# Side-chain substitutions in a minibinder against a bacterial oxidase family protein

How can a small helical protein satisfy a surface that mixes oily side chains, charged groups and exposed backbone? Covering nonpolar surface is generally favorable, but each polar group that loses its water needs a new partner at a suitable distance and angle. That was the problem posed by our site, on a bacterial pyridoxamine 5'-phosphate oxidase family protein.

The target sequence: MMGKVDEFYVAVGEAVTVALATAADGVVSMRVVSPVLYDGGILFFTAADSRKYRQLAANPVCCVSVGPFFAEATAEFLHGCMLPENGVLRDAYCAKFPDAFAEGVAFGGRGSEFVLLHPTRLSGWAFPDDVPTAEGIPTVPFDIAIES

The starting minibinder, 72 residues long: DELDENGFYSKEQLIKKFISFLERSFSKLDSLFAELASGAGSAAETMAKIANTLQTMEPMTGPMLSDIMEKQ

Co-folded model of the target and the binder:
Amino acid sequence: MMGKVDEFYVAVGEAVTVALATAADGVVSMRVVSPVLYDGGILFFTAADSRKYRQLAANPVCCVSVGPFFAEATAEFLHGCMLPENGVLRDAYCAKFPDAFAEGVAFGGRGSEFVLLHPTRLSGWAFPDDVPTAEGIPTVPFDIAIES
Amino acid sequence: DELDENGFYSKEQLIKKFISFLERSFSKLDSLFAELASGAGSAAETMAKIANTLQTMEPMTGPMLSDIMEKQ
């Protein structure tokens, strides 16, 4: 039986996009990003002059949502996507999204930065494991601290 | 297309890149749809190419739009 944290990472690995909520100075904003599982975290990239990047730089605590899962996470900045040392990150990202850094896609070049999210807490709703998913069966909440 | 002193494209350049991406993607899909409709080549191979083009478009359009809208 797969645990909820394992189910969350499967959902992220399969997802085309996840919702990312960021907050700084009392202002909350939200948008989609396209995630890749990497080194136990959730890798994405964004323009360094974007609101999400500025908010994460001021407050690295954020929330990711996919399917029934809501995860709190902390951001680690891995810097420019096109830096020579980030070739391994580009390769990992392109394993899921092959043309991510083609000219005119993802705004390749110096303006895009990799960010790695480290989930710290997972909450959501699920059907009970021992009952089939069917109409009329209530969902069960979960709230789990994610270790390391 | 030139980066500014901080390494960023202008908003106008980003919009142009986004539009160009969409135009190339739809042009590729048009060609693949025409190939499928005509019966030329392998239908399975053409369907795979369509799926690959859509797989590239879907993960990129939302994030590209958000970067444009969030630029400051």

All structures and outcomes here came from computation, with effects judged by interface scores, and none was measured in an experiment. Each mutant was made from, and compared with, the best design so far, which we will call the incumbent.

## Glu58Ile, Pro59Phe and Asp67Trp

We begin on the binder's second helix. Glu58 touched the target's Val16, while Pro59 lay against Val16 and Phe97 and hydrogen-bonded through its backbone to Ser34. Binder Asp67 formed hydrogen bonds with the target's Thr46 and Ala47 backbone, and a salt bridge with Lys52.

The mutant was far inferior by the score and could not be placed reliably on the target. Trading a small, well-connected carboxylate for tryptophan was a plausible cause, although any of the substitutions could have contributed.

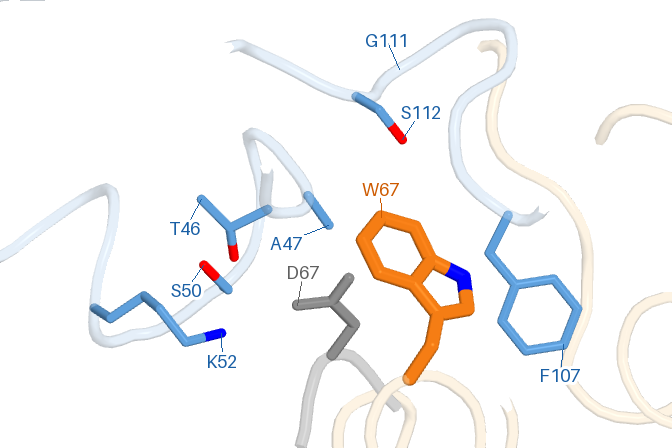
Asp67Trp, with the old side chain gray, the new one orange and target residues, including Thr46, Ala47 and Lys52, blue. The close-ups each come from a single predicted structure, whose polar contacts are dashed; only those that persist from model to model count as bonds in the text.

## Tyr9Val, Met64Arg and Glu70Asp

Tyr9, in the binder's opening loop, grazed the target's Gly108, and Met64, on the second helix, rested on target Phe107. Binder Glu70 formed salt bridges with the target's Arg31 and Lys52, nestled against Ser50 through Lys52, and hydrogen-bonded to the backbone of Arg51 and Lys52.

Computed binding went down sharply, and no dependable arrangement emerged. Because nonpolar and charged contacts were altered together, the loss could not be assigned to one substitution.

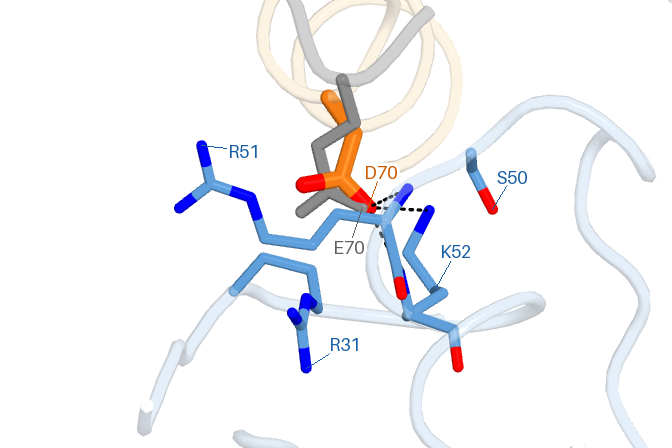
Glu70Asp beside target Arg31, Ser50, Arg51 and Lys52.

## Leu14Tyr, Asn52Gly and Asp67Gln

Leu14, on the binder's first helix, also leaned on target Phe107. On the second helix, Asn52 had no persistent partner, while Asp67 engaged the target's Thr46, Ala47 and Lys52.

This combination was predicted to bind much worse, and its position on the target was uncertain. Glutamine cannot form a salt bridge, glycine tends to loosen helices, and tyrosine needs more room than leucine, so each offered a possible explanation.

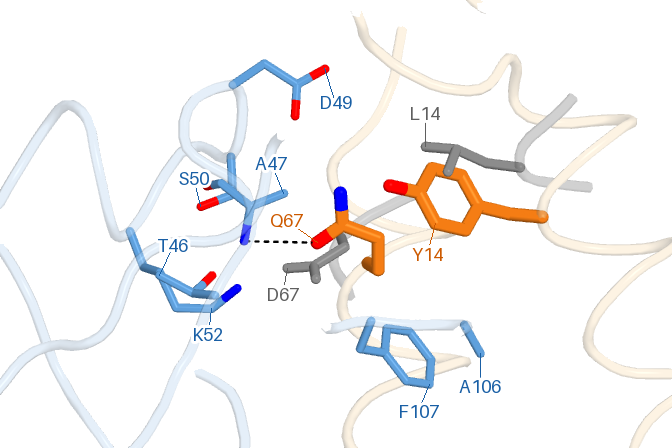
Asp67Gln and Leu14Tyr with target Thr46, Ala47, Lys52 and Phe107.

## Leu14Phe

Here the binder's Leu14 alone changed, putting an aromatic ring where a branched side chain had met target Phe107.

The score placed this mutant far below the incumbent. There was no trustworthy model of its contacts, but the result suggested that hydrophobic character was insufficient. Perhaps the space suited leucine's shape better than a ring, which would also fit the earlier tyrosine mutant.

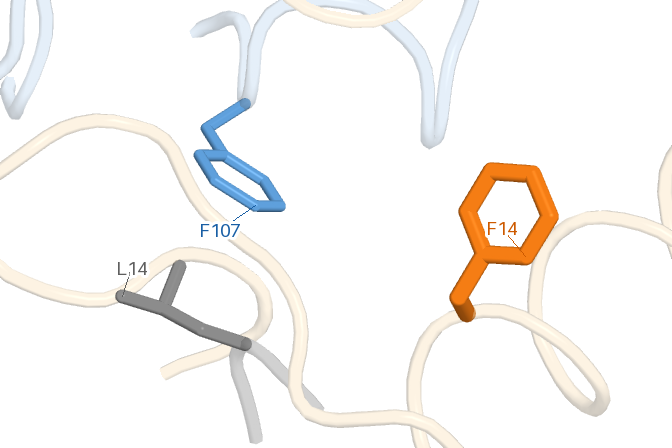
Leu14Phe, laid onto the earlier design's pose, beside target Phe107.

## Glu70Gln

This substitution kept the length of binder Glu70 and removed its charge. The original residue had paired with target Arg31 and Lys52 and bonded to the nearby backbone.

Predicted binding fell steeply, leaving no well-defined complex. Since an amide is close to a carboxylate in size, the likeliest inference was that this basic patch favored a negative charge.

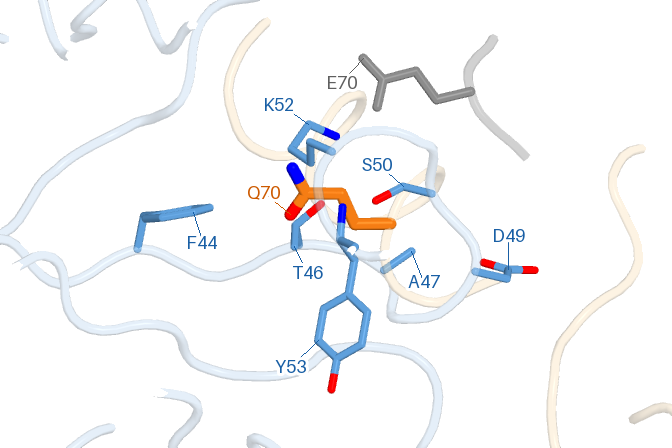
Glu70Gln, superimposed on the earlier pose, with target Thr46, Asp49, Ser50 and Lys52.

## Glu70Tyr

Tyrosine put a ring and a hydroxyl at the same binder position, where glutamate had contacted the target's Arg31, Ser50, Arg51 and Lys52.

By the score it was greatly inferior, and the starting design remained the incumbent. The new contacts were unresolved. Aromatic rings can associate with cations, but that apparently could not replace the carboxylate's salt bridges and hydrogen bonds.

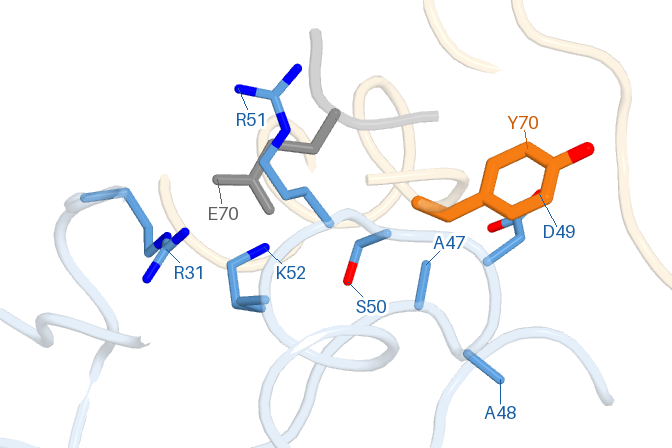
Glu70Tyr, overlaid on the earlier pose, near target Arg31, Ser50, Arg51 and Lys52.

## Tyr9Phe

Back in the opening loop, this substitution removed just the hydroxyl from binder Tyr9, which had made only glancing contact with target Gly108.

Computed binding went up, and the mutant became the incumbent. Phe9 now lay against target Arg110, so losing the hydroxyl may have let the ring settle more comfortably on that loop. The gain came even though binder Leu3 left Arg110, binder Asp67 lost touch with target Phe107, and binder Lys17 came near the similarly charged Arg110.

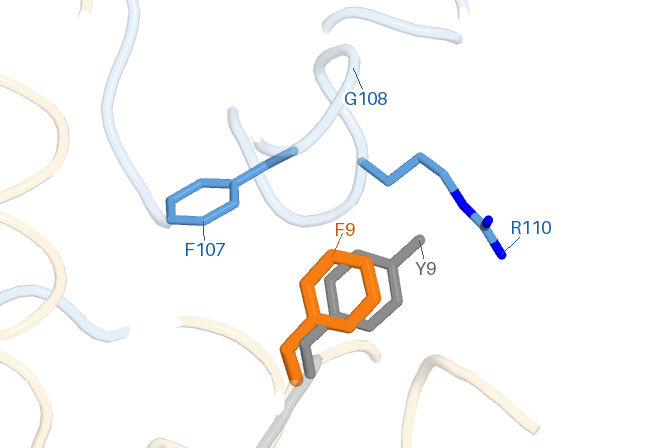
Tyr9Phe alongside target Phe107, Gly108 and Arg110.

## Met64Leu

With Phe9 carried forward, leucine replaced the binder's Met64, which in this incumbent touched the target's Ala106 and Phe107.

The mutant was predicted to bind worse. Leu64 kept Phe107 but lost Ala106. Elsewhere, binder Pro63 reached target Thr17, and binder Lys17 no longer sat close to target Arg110, yet these changes did not compensate. Methionine's longer, flexible chain probably followed this surface better than a branched one.

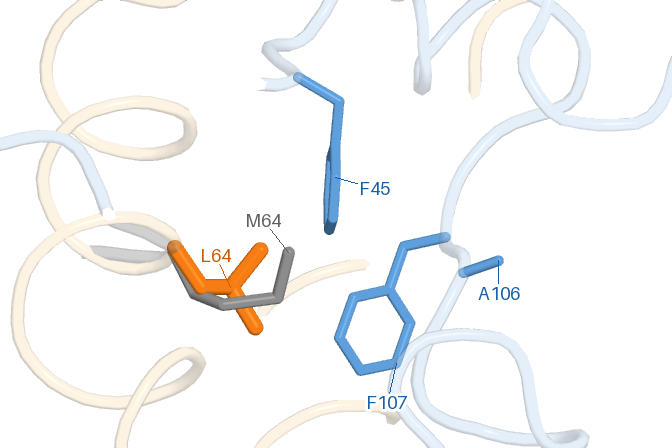
Met64Leu with target Phe45, Ala106 and Phe107.

## Met64Gln

Glutamine is unbranched near the backbone, like methionine, but ends in a polar amide. It replaced the same binder residue beside target Ala106 and Phe107.

Computed binding dropped a long way, and the binder had no reliable placement. Taken with leucine, this suggested that the position needed nonpolar character as well as reach.

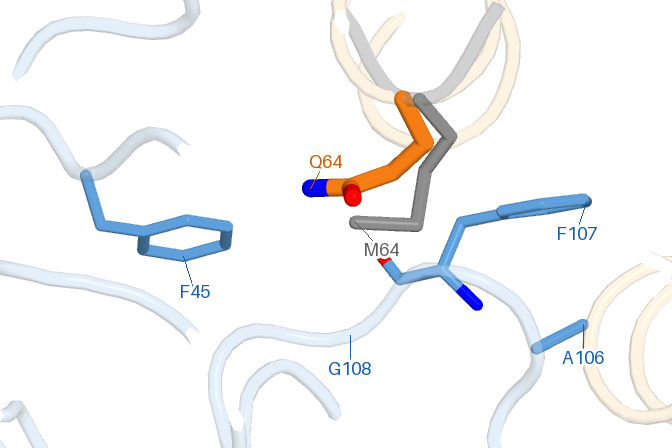
Met64Gln near target Phe45, Ala106, Phe107 and Gly108.

## Arg24Asn, Pro59Asn and Pro63Trp

Arg24, on the binder's first helix, touched target Gly104 and hydrogen-bonded to its backbone. On the second helix, Pro59 met the target's Val16, Ser34 and Phe97, and Pro63 sat against the target's strand residues Val32 and Val33.

The result was far inferior by the score, with no credible bound structure. Tryptophan may have been too bulky beside the strand, but its effect could not be separated from those of the asparagines.

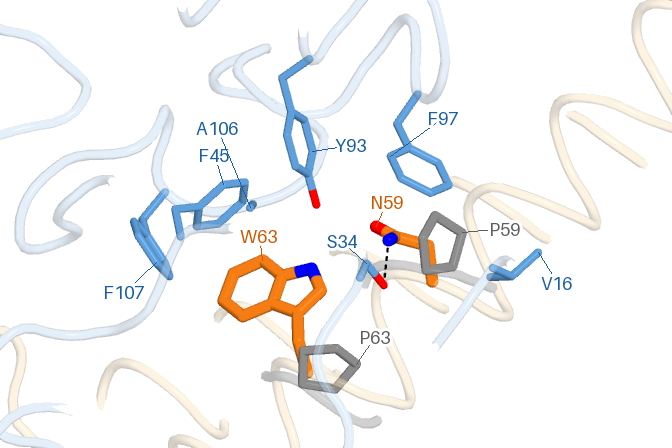
Pro59Asn and Pro63Trp among target Val16, Ser34, Phe45, Tyr93 and Phe97.

## Phe8Tyr, Glu70Trp and Lys71His

These substitutions involved both ends of the binder. Phe8 rested on the target's Ala48 and Asp49, Glu70 paired with target Arg31 and Lys52, and Lys71 formed a salt bridge with target Asp49.

Much weaker binding was predicted, and the geometry remained uncertain. Losing the Glu70 charge was a reasonable suspect given the single substitutions there, and a mostly neutral histidine may have added to the cost.

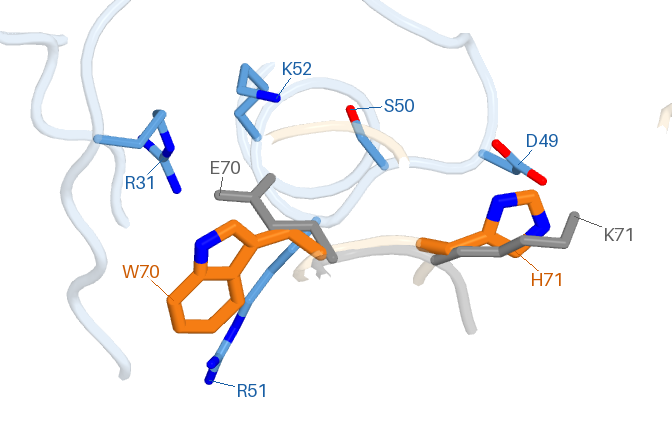
Glu70Trp and Lys71His, laid onto the earlier pose, with target Arg31, Asp49, Arg51 and Lys52.

## Glu2Asp, Met64Phe and Ser66Gly

Near the binder's amino terminus, Glu2 formed a salt bridge with target Arg110. On the second helix, Met64 contacted target Ala106 and Phe107, while Ser66 touched target Arg31 and hydrogen-bonded to Lys52.

This mutant was inferior by the score. Its contacts could not be read with confidence, so the shorter acid, the rigid ring and the missing hydroxyl all remained candidate causes.

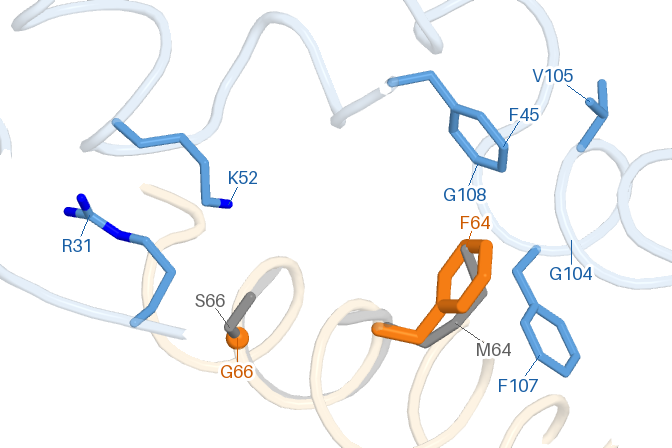
Met64Phe and Ser66Gly with target Arg31, Phe45, Lys52 and Phe107.

## Ile19Glu

Ile19, on the binder's first helix, made no lasting contact with the target. Glutamate exchanged its hydrocarbon side chain for a charged one.

Computed binding went down heavily, and no convincing complex was found. Interface contacts did not explain this. One possibility was that isoleucine supported the binder's own fold.

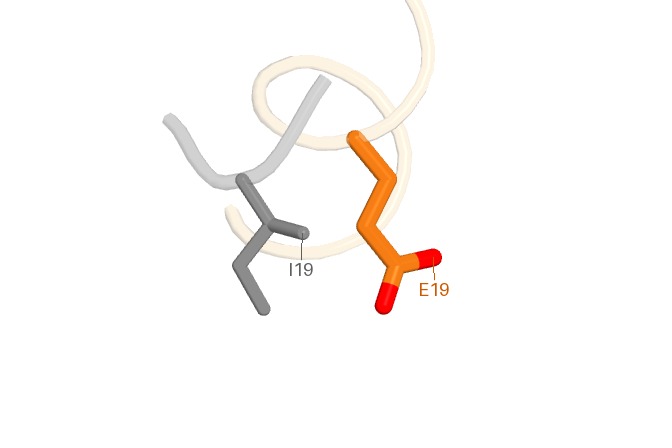
Ile19Glu, overlaid on the earlier pose, with no target residue close enough to be drawn.

## Met47Lys, Pro59Val and Pro63Gln

All three positions lay on the binder's second helix. Met47 had no regular target partner, Pro59 contacted the target's Val16, Ser34 and Phe97, and Pro63 lay against target Val32 and Val33.

The mutant was predicted to bind far better and took over as the incumbent. Lys47 still had no steady contact, while Val59 fitted against the target's Ser34, Phe97 and Ala100. Gln63 touched target Val33 and Ser34 and hydrogen-bonded to Tyr93 and the backbone of Ser34 and Phe45.

The binder also shifted on the target. Its Leu3 regained target Arg110, its Gly7 bonded backbone to backbone with that arginine, and its Phe8 reached target Gly111. Meanwhile, binder Phe9 and Lys17 parted from Arg110, and binder Phe21 left target Val105.

Why might this have helped? Glutamine can both donate and accept hydrogen bonds, which suits exposed strand backbone, and replacing prolines restores backbone NH groups that support a helix. Both explanations were plausible, but no substitution was isolated, so the credit belonged to the set.

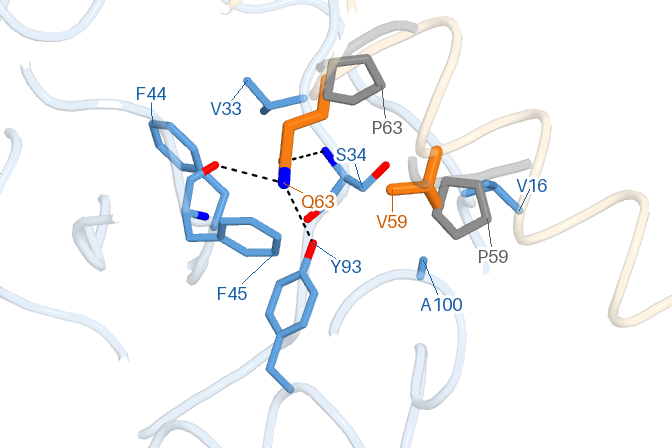
Pro63Gln and Pro59Val with target Val33, Ser34, Phe45, Tyr93 and Ala100.

## Lys17Arg, Ser66Gly and Ile68Val

In the new incumbent, Lys17 on the first helix and Ile68 on the second both contacted target Phe107. Binder Ser66 touched target Arg31 and hydrogen-bonded to Lys52.

A large fall in computed binding followed. Arg17 and Val68 still met Phe107, Arg17 bonded to the backbone of target Ala106, and Gly66 bonded to Lys52 through its own backbone. Binder Phe9 gained target Phe107 and Gly108. However, binder Gln63 lost the target's Val33 and Ser34 while gaining a bond to the Gly104 backbone. Together, the substitutions may have drawn the helix away from the strand.

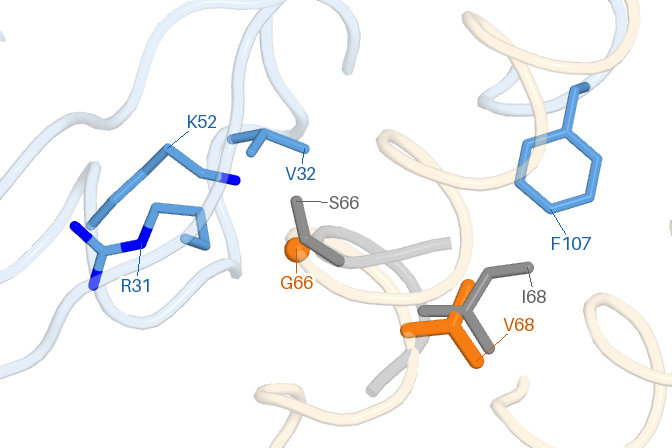
Ser66Gly and Ile68Val near target Arg31, Val32, Lys52 and Phe107.

## Phe9Ala

Alanine removed the ring of binder Phe9, which in the incumbent rested against target Gly109.

The score judged this mutant inferior. Ala9 had no stable contact, binder Leu3 lost target Arg110, and binder Phe8 lost target Gly111, although binder Asn6 gained a backbone hydrogen bond to Arg110. The ring therefore seemed to help position its neighbors in the loop.

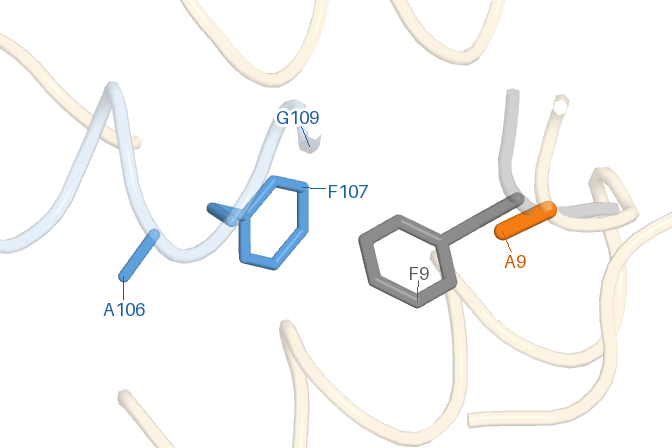
Phe9Ala beside target Ala106, Phe107 and Gly109.

## Lys17Val

Binder Lys17, whose long side chain lay against target Phe107, was changed to the short, branched valine.

Binding was predicted to be much worse. Val17 still touched Phe107, but binder Leu3 and Gly7 lost their contacts with target Arg110, and binder Gln72 lost its backbone bond with target Asp49. The local contact thus explained little. Valine's shape or its weaker preference for helices may have altered how the binder sat.

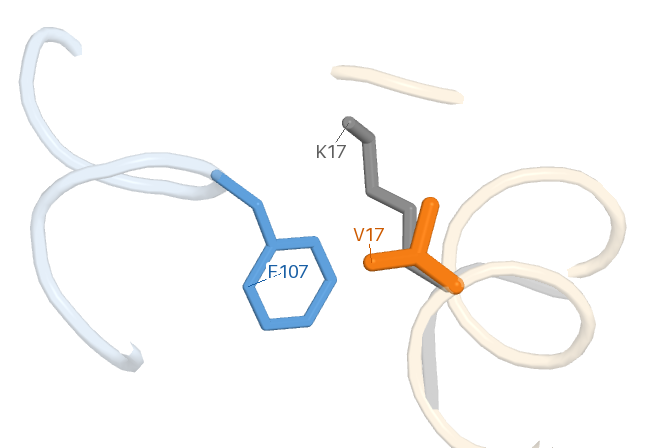
Lys17Val next to target Phe107.

## Glu70Asp

On its own, this substitution kept the charge of binder Glu70 while shortening it by a methylene group. Glutamate had reached the target's Arg31 and Lys52 and the backbone of Arg51 and Lys52.

Computed binding went down, and the incumbent stayed. Asp70 merely touched Arg51, with the salt bridges and hydrogen bonds gone. Binder Ser66 lost its bond to target Lys52, and binder Gln63 lost its bond to target Tyr93 and its packing against Ser34, though binder Met64 gained target Phe107. The charge apparently needed glutamate's length to reach its partners.

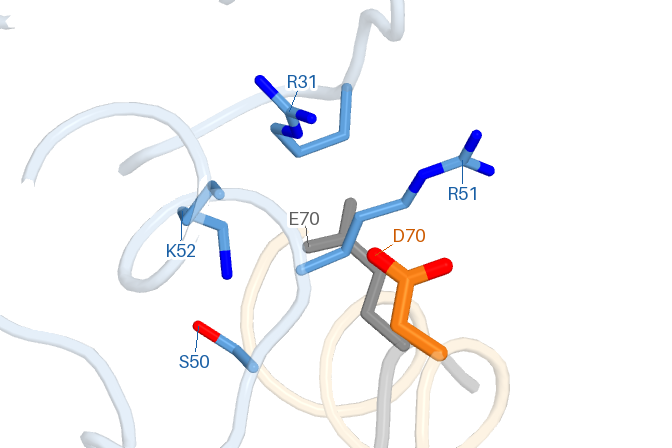
Glu70Asp with target Arg31, Ser50, Arg51 and Lys52.

## Tyr9Phe, Met47Lys, Pro59Val and Pro63Gln together

The best design overall carried these four substitutions. It was far superior to the start by the score, and its interface was predicted with confidence.

Its sequence: DELDENGFFSKEQLIKKFISFLERSFSKLDSLFAELASGAGSAAETKAKIANTLQTMEVMTGQMLSDIMEKQ

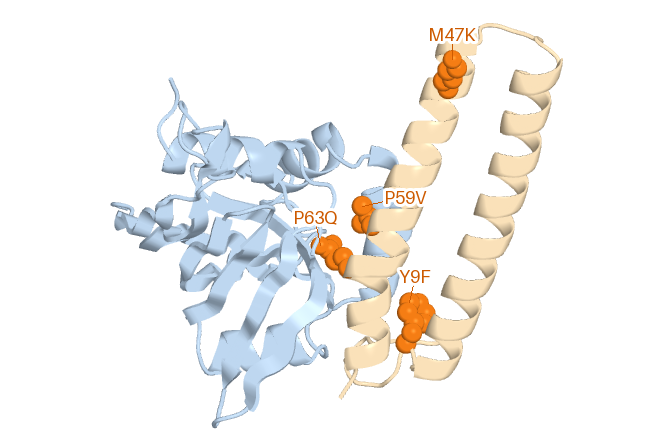
The whole final complex, with the target pale blue, the binder pale orange and side chains that differ from the start as orange spheres.

So what did this target want from a binder? At its basic patch around Arg31 and Lys52, the predictions favored glutamate at binder position 70, for both charge and reach. The binder's Ser66, Asp67 and Lys71 extended that polar network, although none was tested alone. Along the target's strands and the neighboring Tyr93 and Phe97, they favored a set containing a small hydrophobic valine at 59 and a hydrogen-bonding glutamine at 63 in place of prolines.

Around target Phe107, the preferred binder side chains offered aliphatic surface of a particular shape: leucine at 14, lysine at 17 and, nearby, flexible methionine at 64. Against the adjoining target loop, phenylalanine at binder position 9 was favored over tyrosine or alanine.

The predictions argued against neutralizing or shortening the binder's Glu70, putting a ring at 14 or valine at 17, and making 64 branched or polar. They also favored keeping isoleucine at 19 over introducing an acid, even though that residue had no steady contact with the target.